# Side-chain swaps in a minibinder for peptidyl-tRNA hydrolase

The target is peptidyl-tRNA hydrolase from Cloeon dipterum: MALVVRTDLQMKKGKIAAQCCHAAVGCYRQALRDTPELLAKWEMVGEPKIVLKCESELDMFDLHAKAMTLGFNTVLIRDAGHTQVAPGTVTALGVGPGEVESLVKGLKLL

The starting binder is: RVLEQLYRSMRSYDEAVIVARRVAENLKELGDDRRSDGLFEFLDKAAGSPKDIDIMKALFYEMFLNQ

This is the structural model for those sequences.
């Protein structure tokens, strides 16, 4: 499972961690509906996650579109606007569980 | 699957236009011209319609998921 966070929003460490949790839960709920056997395999190997960064909203939308096109389970996370960002601001992207490495290999670790 | 996930991801008109266009472009690069051309046609029809996410989703559903 890949968890991608926007660093251009200048979120503090605690908020980043919360957005990653939202992305992981969202991916879990959606995979439980759509790909339950893949989810169970991922759970059995210890729920592996990697946290990555991206620098813009457009880059995050591009990655979300690519994940969908390639058939990955994916969820966008929006914040309620507790920072100086507009309500509904996209803050994080979850992809997987699955073989996400080819999709995210160009991204940097957070 | 891509069309169903795209439909469920639509939350605002402007964001849905951006993401759907990127999906259409990605499908064209993969050689899936049927779904790519269908998504471009959808975007043209949405541009000629009121900028309302509910209207946009109804159009998308009718074109792709009502089968």
């Amino acid at each position: 499972m890949a968890l991608v966070v926007r660093t251009d929003l200048q979120m503090k460490k605690g908020k980043i961690a919360a957005q990653c949790c939202h992305a992981a839960v969202g991916c879990y709920r959606q995979a439980l509906r759509d790909t339950p056997e893949l989810l169970a395999k991922w759970e059995m190997v210890g729920e592996p996650k990697i946290v990555l960064k991206c620098e813009s909203e457009l880059d995050m939308f591009d990655l979300h579109a690519k994940a969908m096109t390639l058939g990955f389970n994916t969820v966008l996370i929006r914040d309620a606007g507790h920072t100086q960002v507009a309500p509904g601001t996209v803050t994080a992207l979850g992809v997987g569980p699955g073989e996400v490495e080819s999709l995210v290999k160009g991204l940097k670790l957070l | 699957r891509v069309l169903e996930q795209l439909y469920r991801s639509m939350r605002s008109y402007d964001e849905a236009v951006i993401v759907a266009r990127r999906v259409a472009e990605n499908l064209k690069e993969l050689g899936d011209d049927r779904r790519s051309d269908g998504l471009f046609e959808f975007l043209d029809k949405a541009a000629g319609s009121p900028k309302d996410i509910d209207i946009m989703k109804a159009l998308f559903y009718e074109m792709f998921l009502n089968q």

All structures here are computer models, and the effects on binding are predicted from them rather than measured.

1. The mutant carrying R11Y and D52N is probably a worse binder than the starting design. In the binder's loop, Arg11 lies against target Arg78, positive beside positive. Tyr11 instead packs against target Phe61, His64 and Leu76 and hydrogen-bonds to His64. However, binder Gln5 loses its hydrogen bonds to target Gln30 and the Thr74 backbone, and binder Ile18 leaves Phe61, which may outweigh the gain. Position 52 has no steady target contact either way.

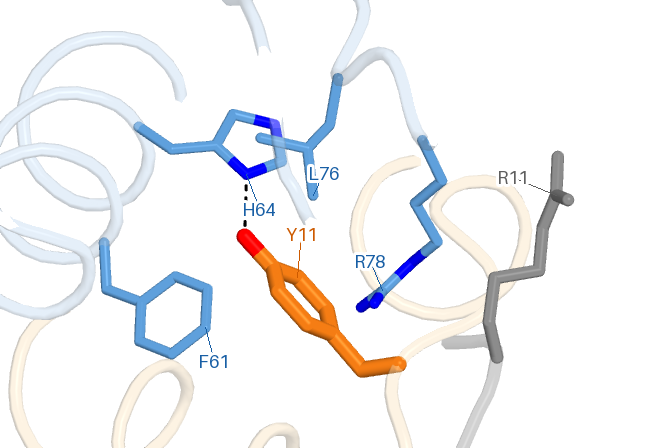
R11Y beside target Phe61, His64, Leu76 and Arg78, with the old side chain gray, the new one orange and target residues blue. Only one of the repeated predictions is pictured each time, with dashes for its possible hydrogen bonds; some don't hold up in repeat predictions, and the text doesn't count them.

2. Incorporating L6V, R8A and L30V is predicted to reduce affinity sharply. The mutant has no reliable binding pose, so only the old contacts can guide us. In the binder's first helix, Leu6 packs against target Met68 and Arg8 forms a salt bridge with target Asp34; Leu30, in the second helix, only grazes the target. Shorter side chains plausibly give up both the packing and the charge pair.

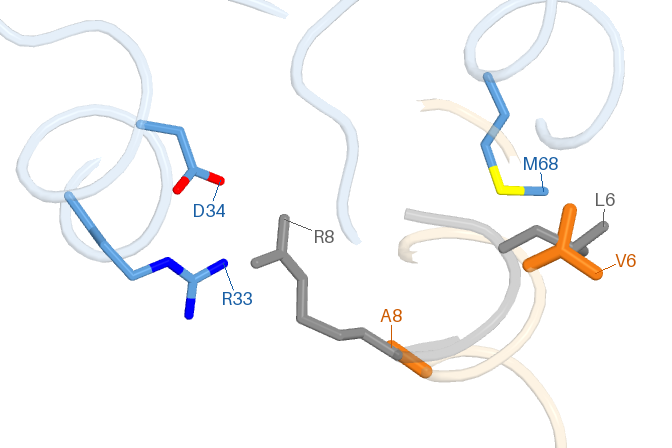
R8A and L6V with target Arg33, Asp34 and Met68.

3. Modelling Q5E with S9G suggests that the pair hurts binding. Binder Gln5 hydrogen-bonds to target Gln30 and the backbone of Phe72 and Thr74. Glu5 loses these bonds and puts a negative charge near target Asp34, a likely penalty since it also lacks the amide that donates to backbone carbonyls. Gly9, like Ser9, hardly meets the target, and binder Leu6 loses its hold on Met68.

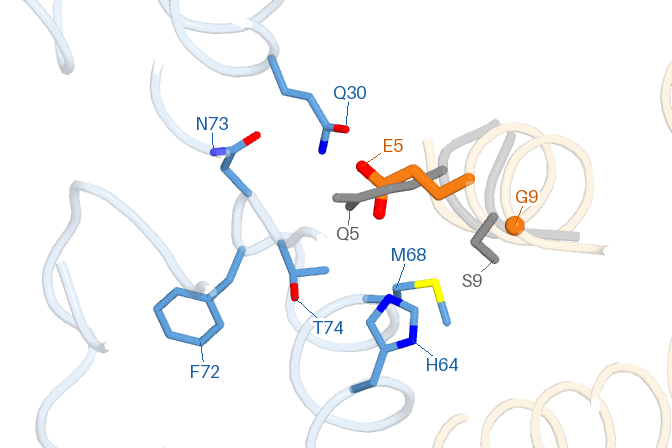
Q5E and S9G with target Gln30, His64, Met68, Phe72, Asn73 and Thr74.

4. Together, S9T, M10V and R11Y improve predicted binding, and this mutant becomes the current lead. Thr9 packs against target His64, which serine only brushed, and position 10 gains a backbone hydrogen bond to target Arg78. Tyr11 packs against and hydrogen-bonds to His64, removing the like-charge pairing with Arg78. The binder does lose the Gln5 bond to target Gln30 and the Ile18 contact with target Leu58. R11Y also appears in the weaker mutant 1, so any benefit seems to depend on the accompanying swaps.

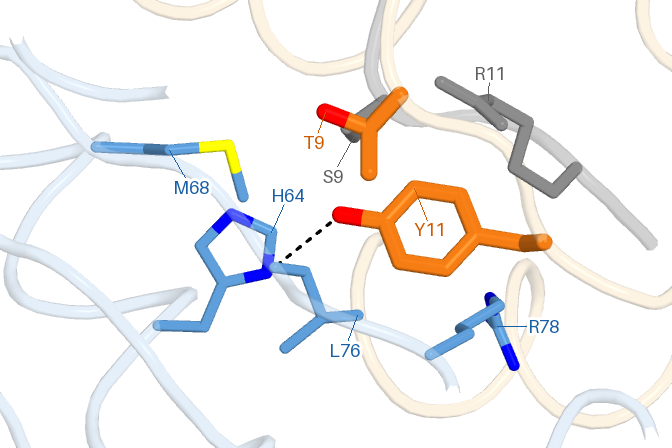
R11Y and S9T with target His64, Met68, Leu76 and Arg78.

5. Within the current lead, the L6F, T9M and S12E swaps decrease predicted affinity. Phe6 scarcely reaches target Met68, suggesting that a rigid ring fits here less well than leucine. Met9 keeps the packing against target His64, while Glu12 only skims target Arg78. New packing by binder Val19 and Arg22 is apparently not enough to compensate.

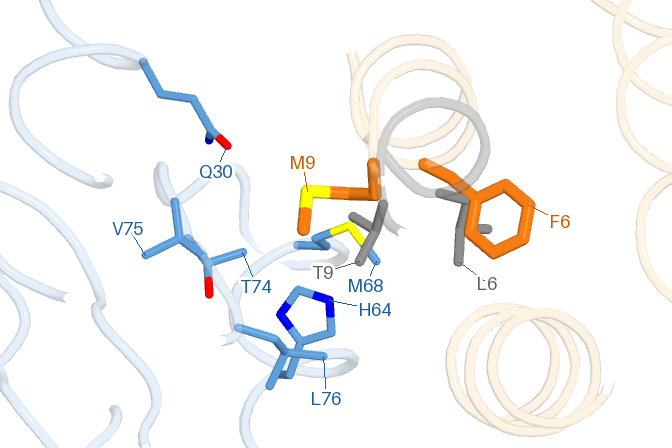
T9M and L6F with target Gln30, His64, Met68, Thr74, Val75 and Leu76.

6. In the mutant with L6F, R8E and Y11E, the modelled interaction is greatly weakened. No dependable pose emerges. The swaps remove the leucine on target Met68 and the tyrosine on target His64, and reverse the charge that paired with target Asp34. Glu8 might have suited nearby target Arg33, but nothing here supports that.

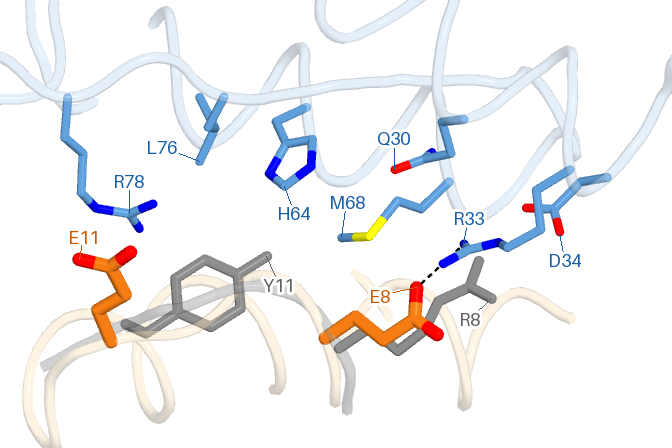
Y11E and R8E with target Gln30, Arg33, Asp34, His64, Met68, Leu76 and Arg78.

7. The mutant carrying R1Q and V10Q is probably a better binder, and it becomes the current lead, retaining Thr9 and Tyr11. Position 1 has no steady target contact before or after. Gln10 keeps the hydrogen bond to target Arg78, which uses the binder's backbone and so needs no particular side chain. Binder Ile18 regains target Leu58, while Val19 loses target Ala65. These small shifts do not clearly explain the improvement.

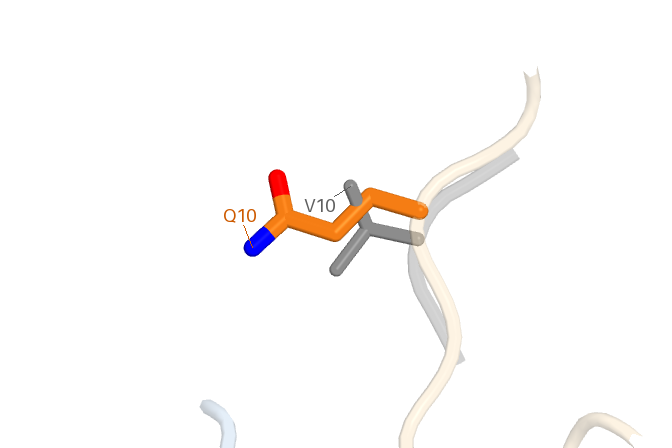
V10Q, with no target residue near enough to be drawn.

8. Incorporating T9S and Y11R is expected to reduce affinity sharply. Both restore starting residues. Position 9 makes only glancing contact either way, but Arg11 trades tyrosine's hold on target His64 and Leu76 for a place beside the positive Arg78. Binder Gln10 also loses its backbone bond to Arg78, and Val2 leaves target Thr69. The loop therefore seems to work as a unit.

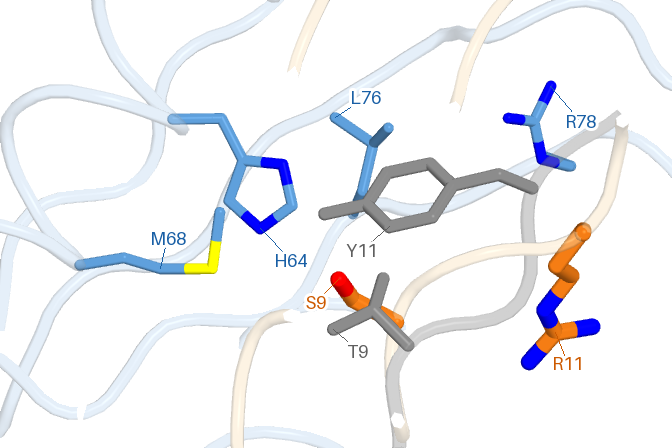
Y11R and T9S with target His64, Met68, Leu76 and Arg78.

9. Modelling E15A with I18D suggests that the pair hurts binding badly. Both lie in the binder's second helix. Ala15 still touches target Phe61 and avoids glutamate's repulsion with target Glu57, but forfeits the salt bridge to Arg78. Asp18 makes little contact with target Leu58 and Phe61, where isoleucine packed. A short, charged side chain is probably a poor match for that greasy surface.

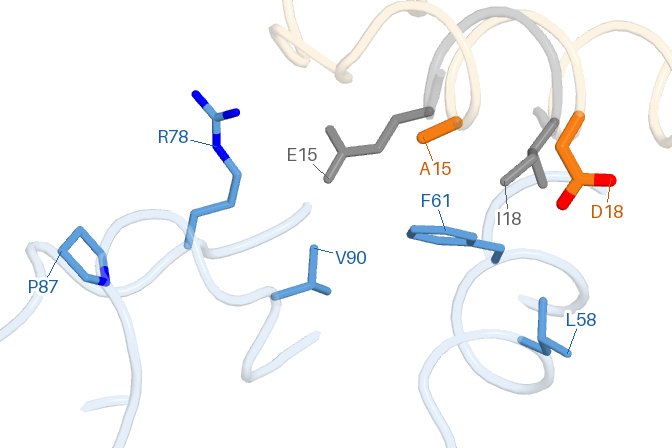
E15A and I18D with target Leu58, Phe61, Arg78, Pro87 and Val90.

10. Together, V2R and R22K greatly weaken predicted binding. The model finds no trustworthy pose. In the current lead, Val2 packs against target Met68 and Thr69, and Arg22 forms a salt bridge with target Asp62. A long, charged side chain may not suit the first site, and lysine may be an imperfect substitute at the second; this mutant cannot separate the two.

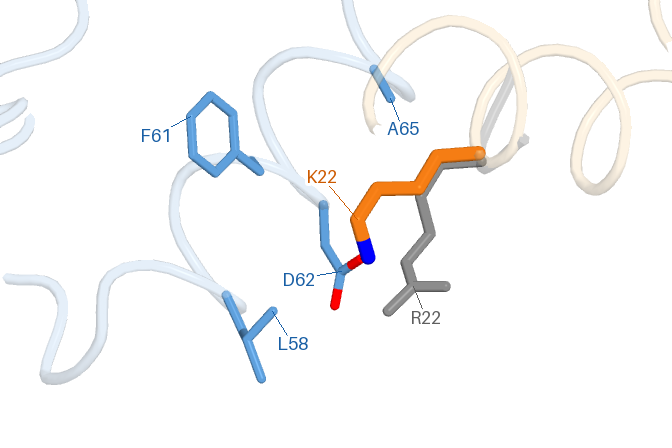
R22K with target Leu58, Phe61, Asp62 and Ala65.

11. Within the current lead, the Q1R, R22N and N66L swaps strongly decrease predicted affinity. Arg1 gains a hydrogen bond to the backbone of target Gly71, and binder position 66 remains without steady contact. Asn22 hydrogen-bonds to target Asp62 but loses arginine's salt bridge and packing. That loss is the likeliest cause, although Q1R also undoes a swap from mutant 7.

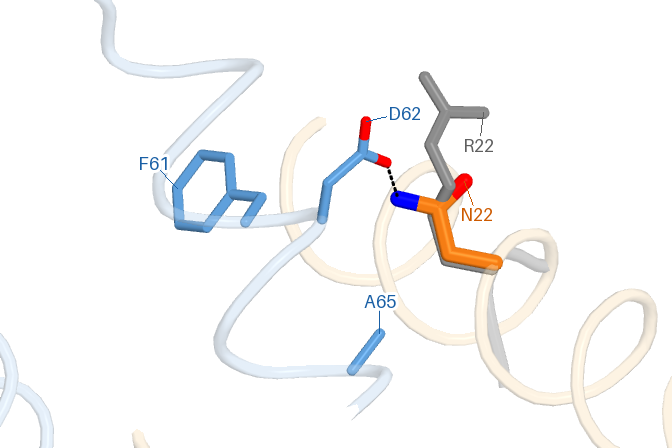
R22N with target Phe61, Asp62 and Ala65.

12. In the mutant with T9S, Y11E and S49M, the modelled interaction is much weaker. Glu11 forms a salt bridge with target Arg78, but tyrosine's contacts with His64 and Leu76 disappear, as does binder Gln10's backbone bond. Ser9 touches only lightly, Met49 makes no steady contact, and binder Gln5 regains its bonds to target Gln30 and Thr74. Read alongside mutant 8, which shares T9S, this suggests that neither charge at position 11 replaces the ring.

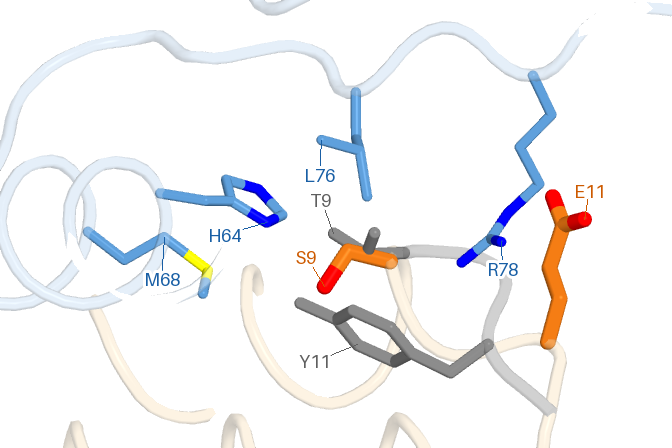
Y11E and T9S with target His64, Met68, Leu76 and Arg78.

13. The mutant carrying Q5N and N26M is probably a far worse binder. Asn5 still packs against target Met68 but, being one carbon shorter, apparently cannot reach the Phe72 backbone. Met26, in the second helix, spreads across target Ala65, Lys66 and Thr69, where asparagine touched only Thr69. Meanwhile, binder Ile18 loses target Phe61. Wider contact at one position need not mean a better overall fit.

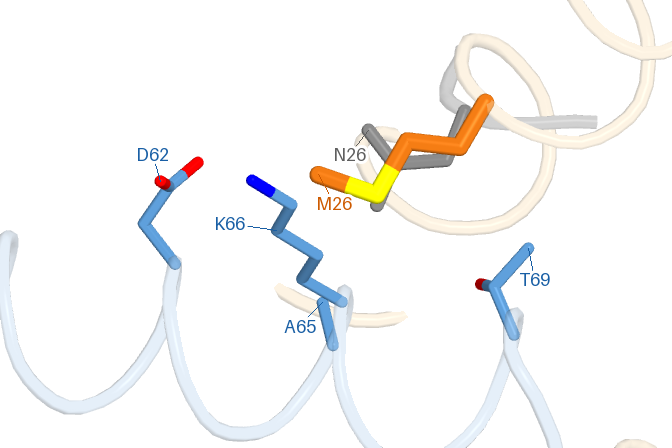
N26M with target Asp62, Ala65, Lys66 and Thr69.

14. Incorporating S12Y, E15Y and R22H is predicted to reduce affinity sharply. No convincing pose is found. Binder Ser12 has no steady contact to lose, but Glu15 and Arg22 form salt bridges with target Arg78 and Asp62. Tyrosine and a mostly neutral histidine are unlikely to replace those charge pairs.

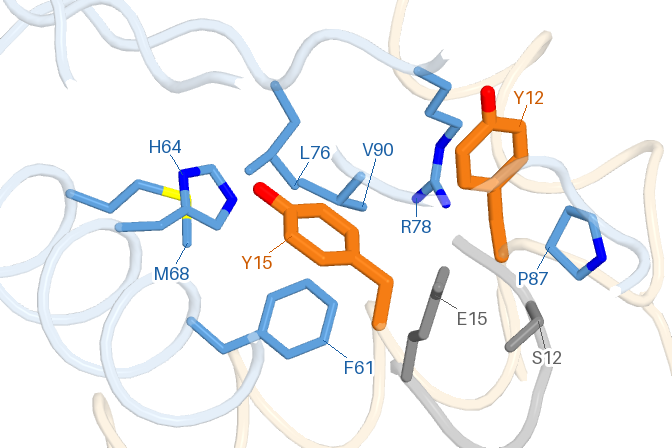
E15Y and S12Y, overlaid on the earlier design's pose, with target Phe61, His64, Met68, Leu76, Arg78, Pro87 and Val90.

15. Modelling R8V with R22K suggests that the pair hurts binding badly. Lys22 preserves the salt bridge to target Asp62 and adds packing against Phe61 and Ala65. Val8 has no steady target contact, so the Asp34 salt bridge is gone, and binder Gln5 loses the target Phe72 backbone. The contacts point toward losing Arg8 as the cause, but R22K also appears in mutant 10 and may contribute.

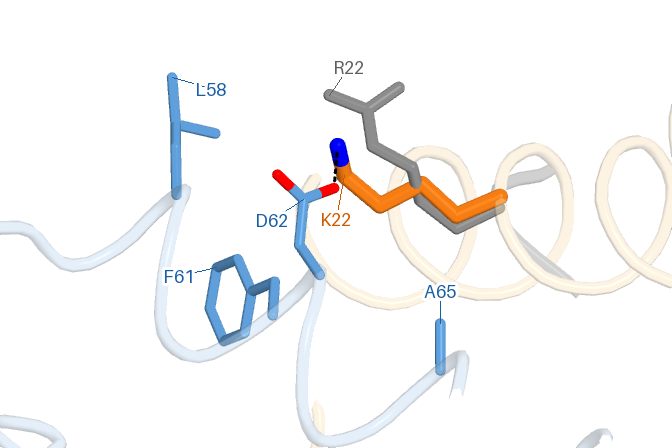
R22K with target Leu58, Phe61, Asp62 and Ala65.

16. Together, T9H and L27Y greatly weaken predicted binding. His9 packs against target His64 and hydrogen-bonds to the Thr74 backbone, while Tyr27 keeps leucine's contact with target Thr69. Elsewhere, binder Val2 loses Thr69 and Gln5 loses the Phe72 backbone. The bulkier side chains may be nudging the first helix out of place.

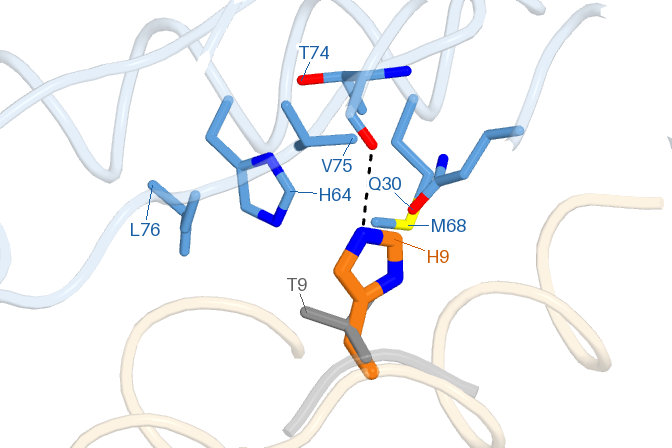
T9H with target Gln30, His64, Met68, Thr74, Val75 and Leu76.

17. Within the current lead, the V2L, T9R and E15D swaps decrease predicted affinity. Leu2 retains valine's contacts, and Asp15 keeps both target Phe61 and the Arg78 salt bridge. Arg9 reaches target Met68 and the Thr74 backbone, but binder Gln5 loses Met68 and Phe72, and Gln10 loses its backbone bond. As in mutant 16, a large residue at position 9 may gain contacts at its neighbors' expense.

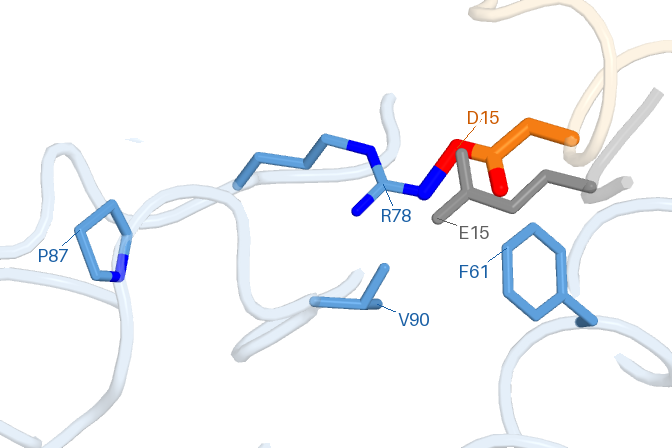
E15D with target Phe61, Arg78, Pro87 and Val90.

The best design overall is mutant 7, which differs from the start by R1Q, S9T, M10Q and R11Y. It is predicted to bind far better than the starting design, and its interface is modelled with confidence.

Its sequence is: QVLEQLYRTQYSYDEAVIVARRVAENLKELGDDRRSDGLFEFLDKAAGSPKDIDIMKALFYEMFLNQ

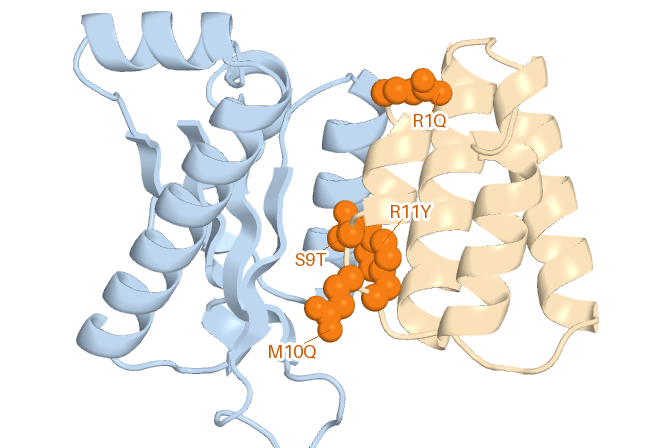
The final complex, with the target pale blue, the binder pale orange and side chains that differ from the start as orange spheres.

What does this target want from a binder? Every mutant combines several swaps, so each preference is an inference. The predictions favor nonpolar side chains along the target's helical face: binder Val2 and Leu6 on Met68, Ile18 on Leu58 and Phe61, Val19 on Phe61 and His64, and Val23 on Ala65. Binder Asn26 and Leu27 cover target Thr69. They also favor salt bridges from binder Arg8 to target Asp34, Glu15 to Arg78 and Arg22 to Asp62, with Gln5 long enough to reach the target's Phe72 backbone.

In the binder's loop, the favored combination is a compact Thr9, a backbone hydrogen bond from position 10 to target Arg78, and Tyr11 against target His64 and Leu76. The predictions argue against charge at positions 2, 5, 11 and 18, bulky residues at 6 and 9, and replacing either Arg8 or Arg22. They also caution against swaps that add a local contact while loosening those already in place.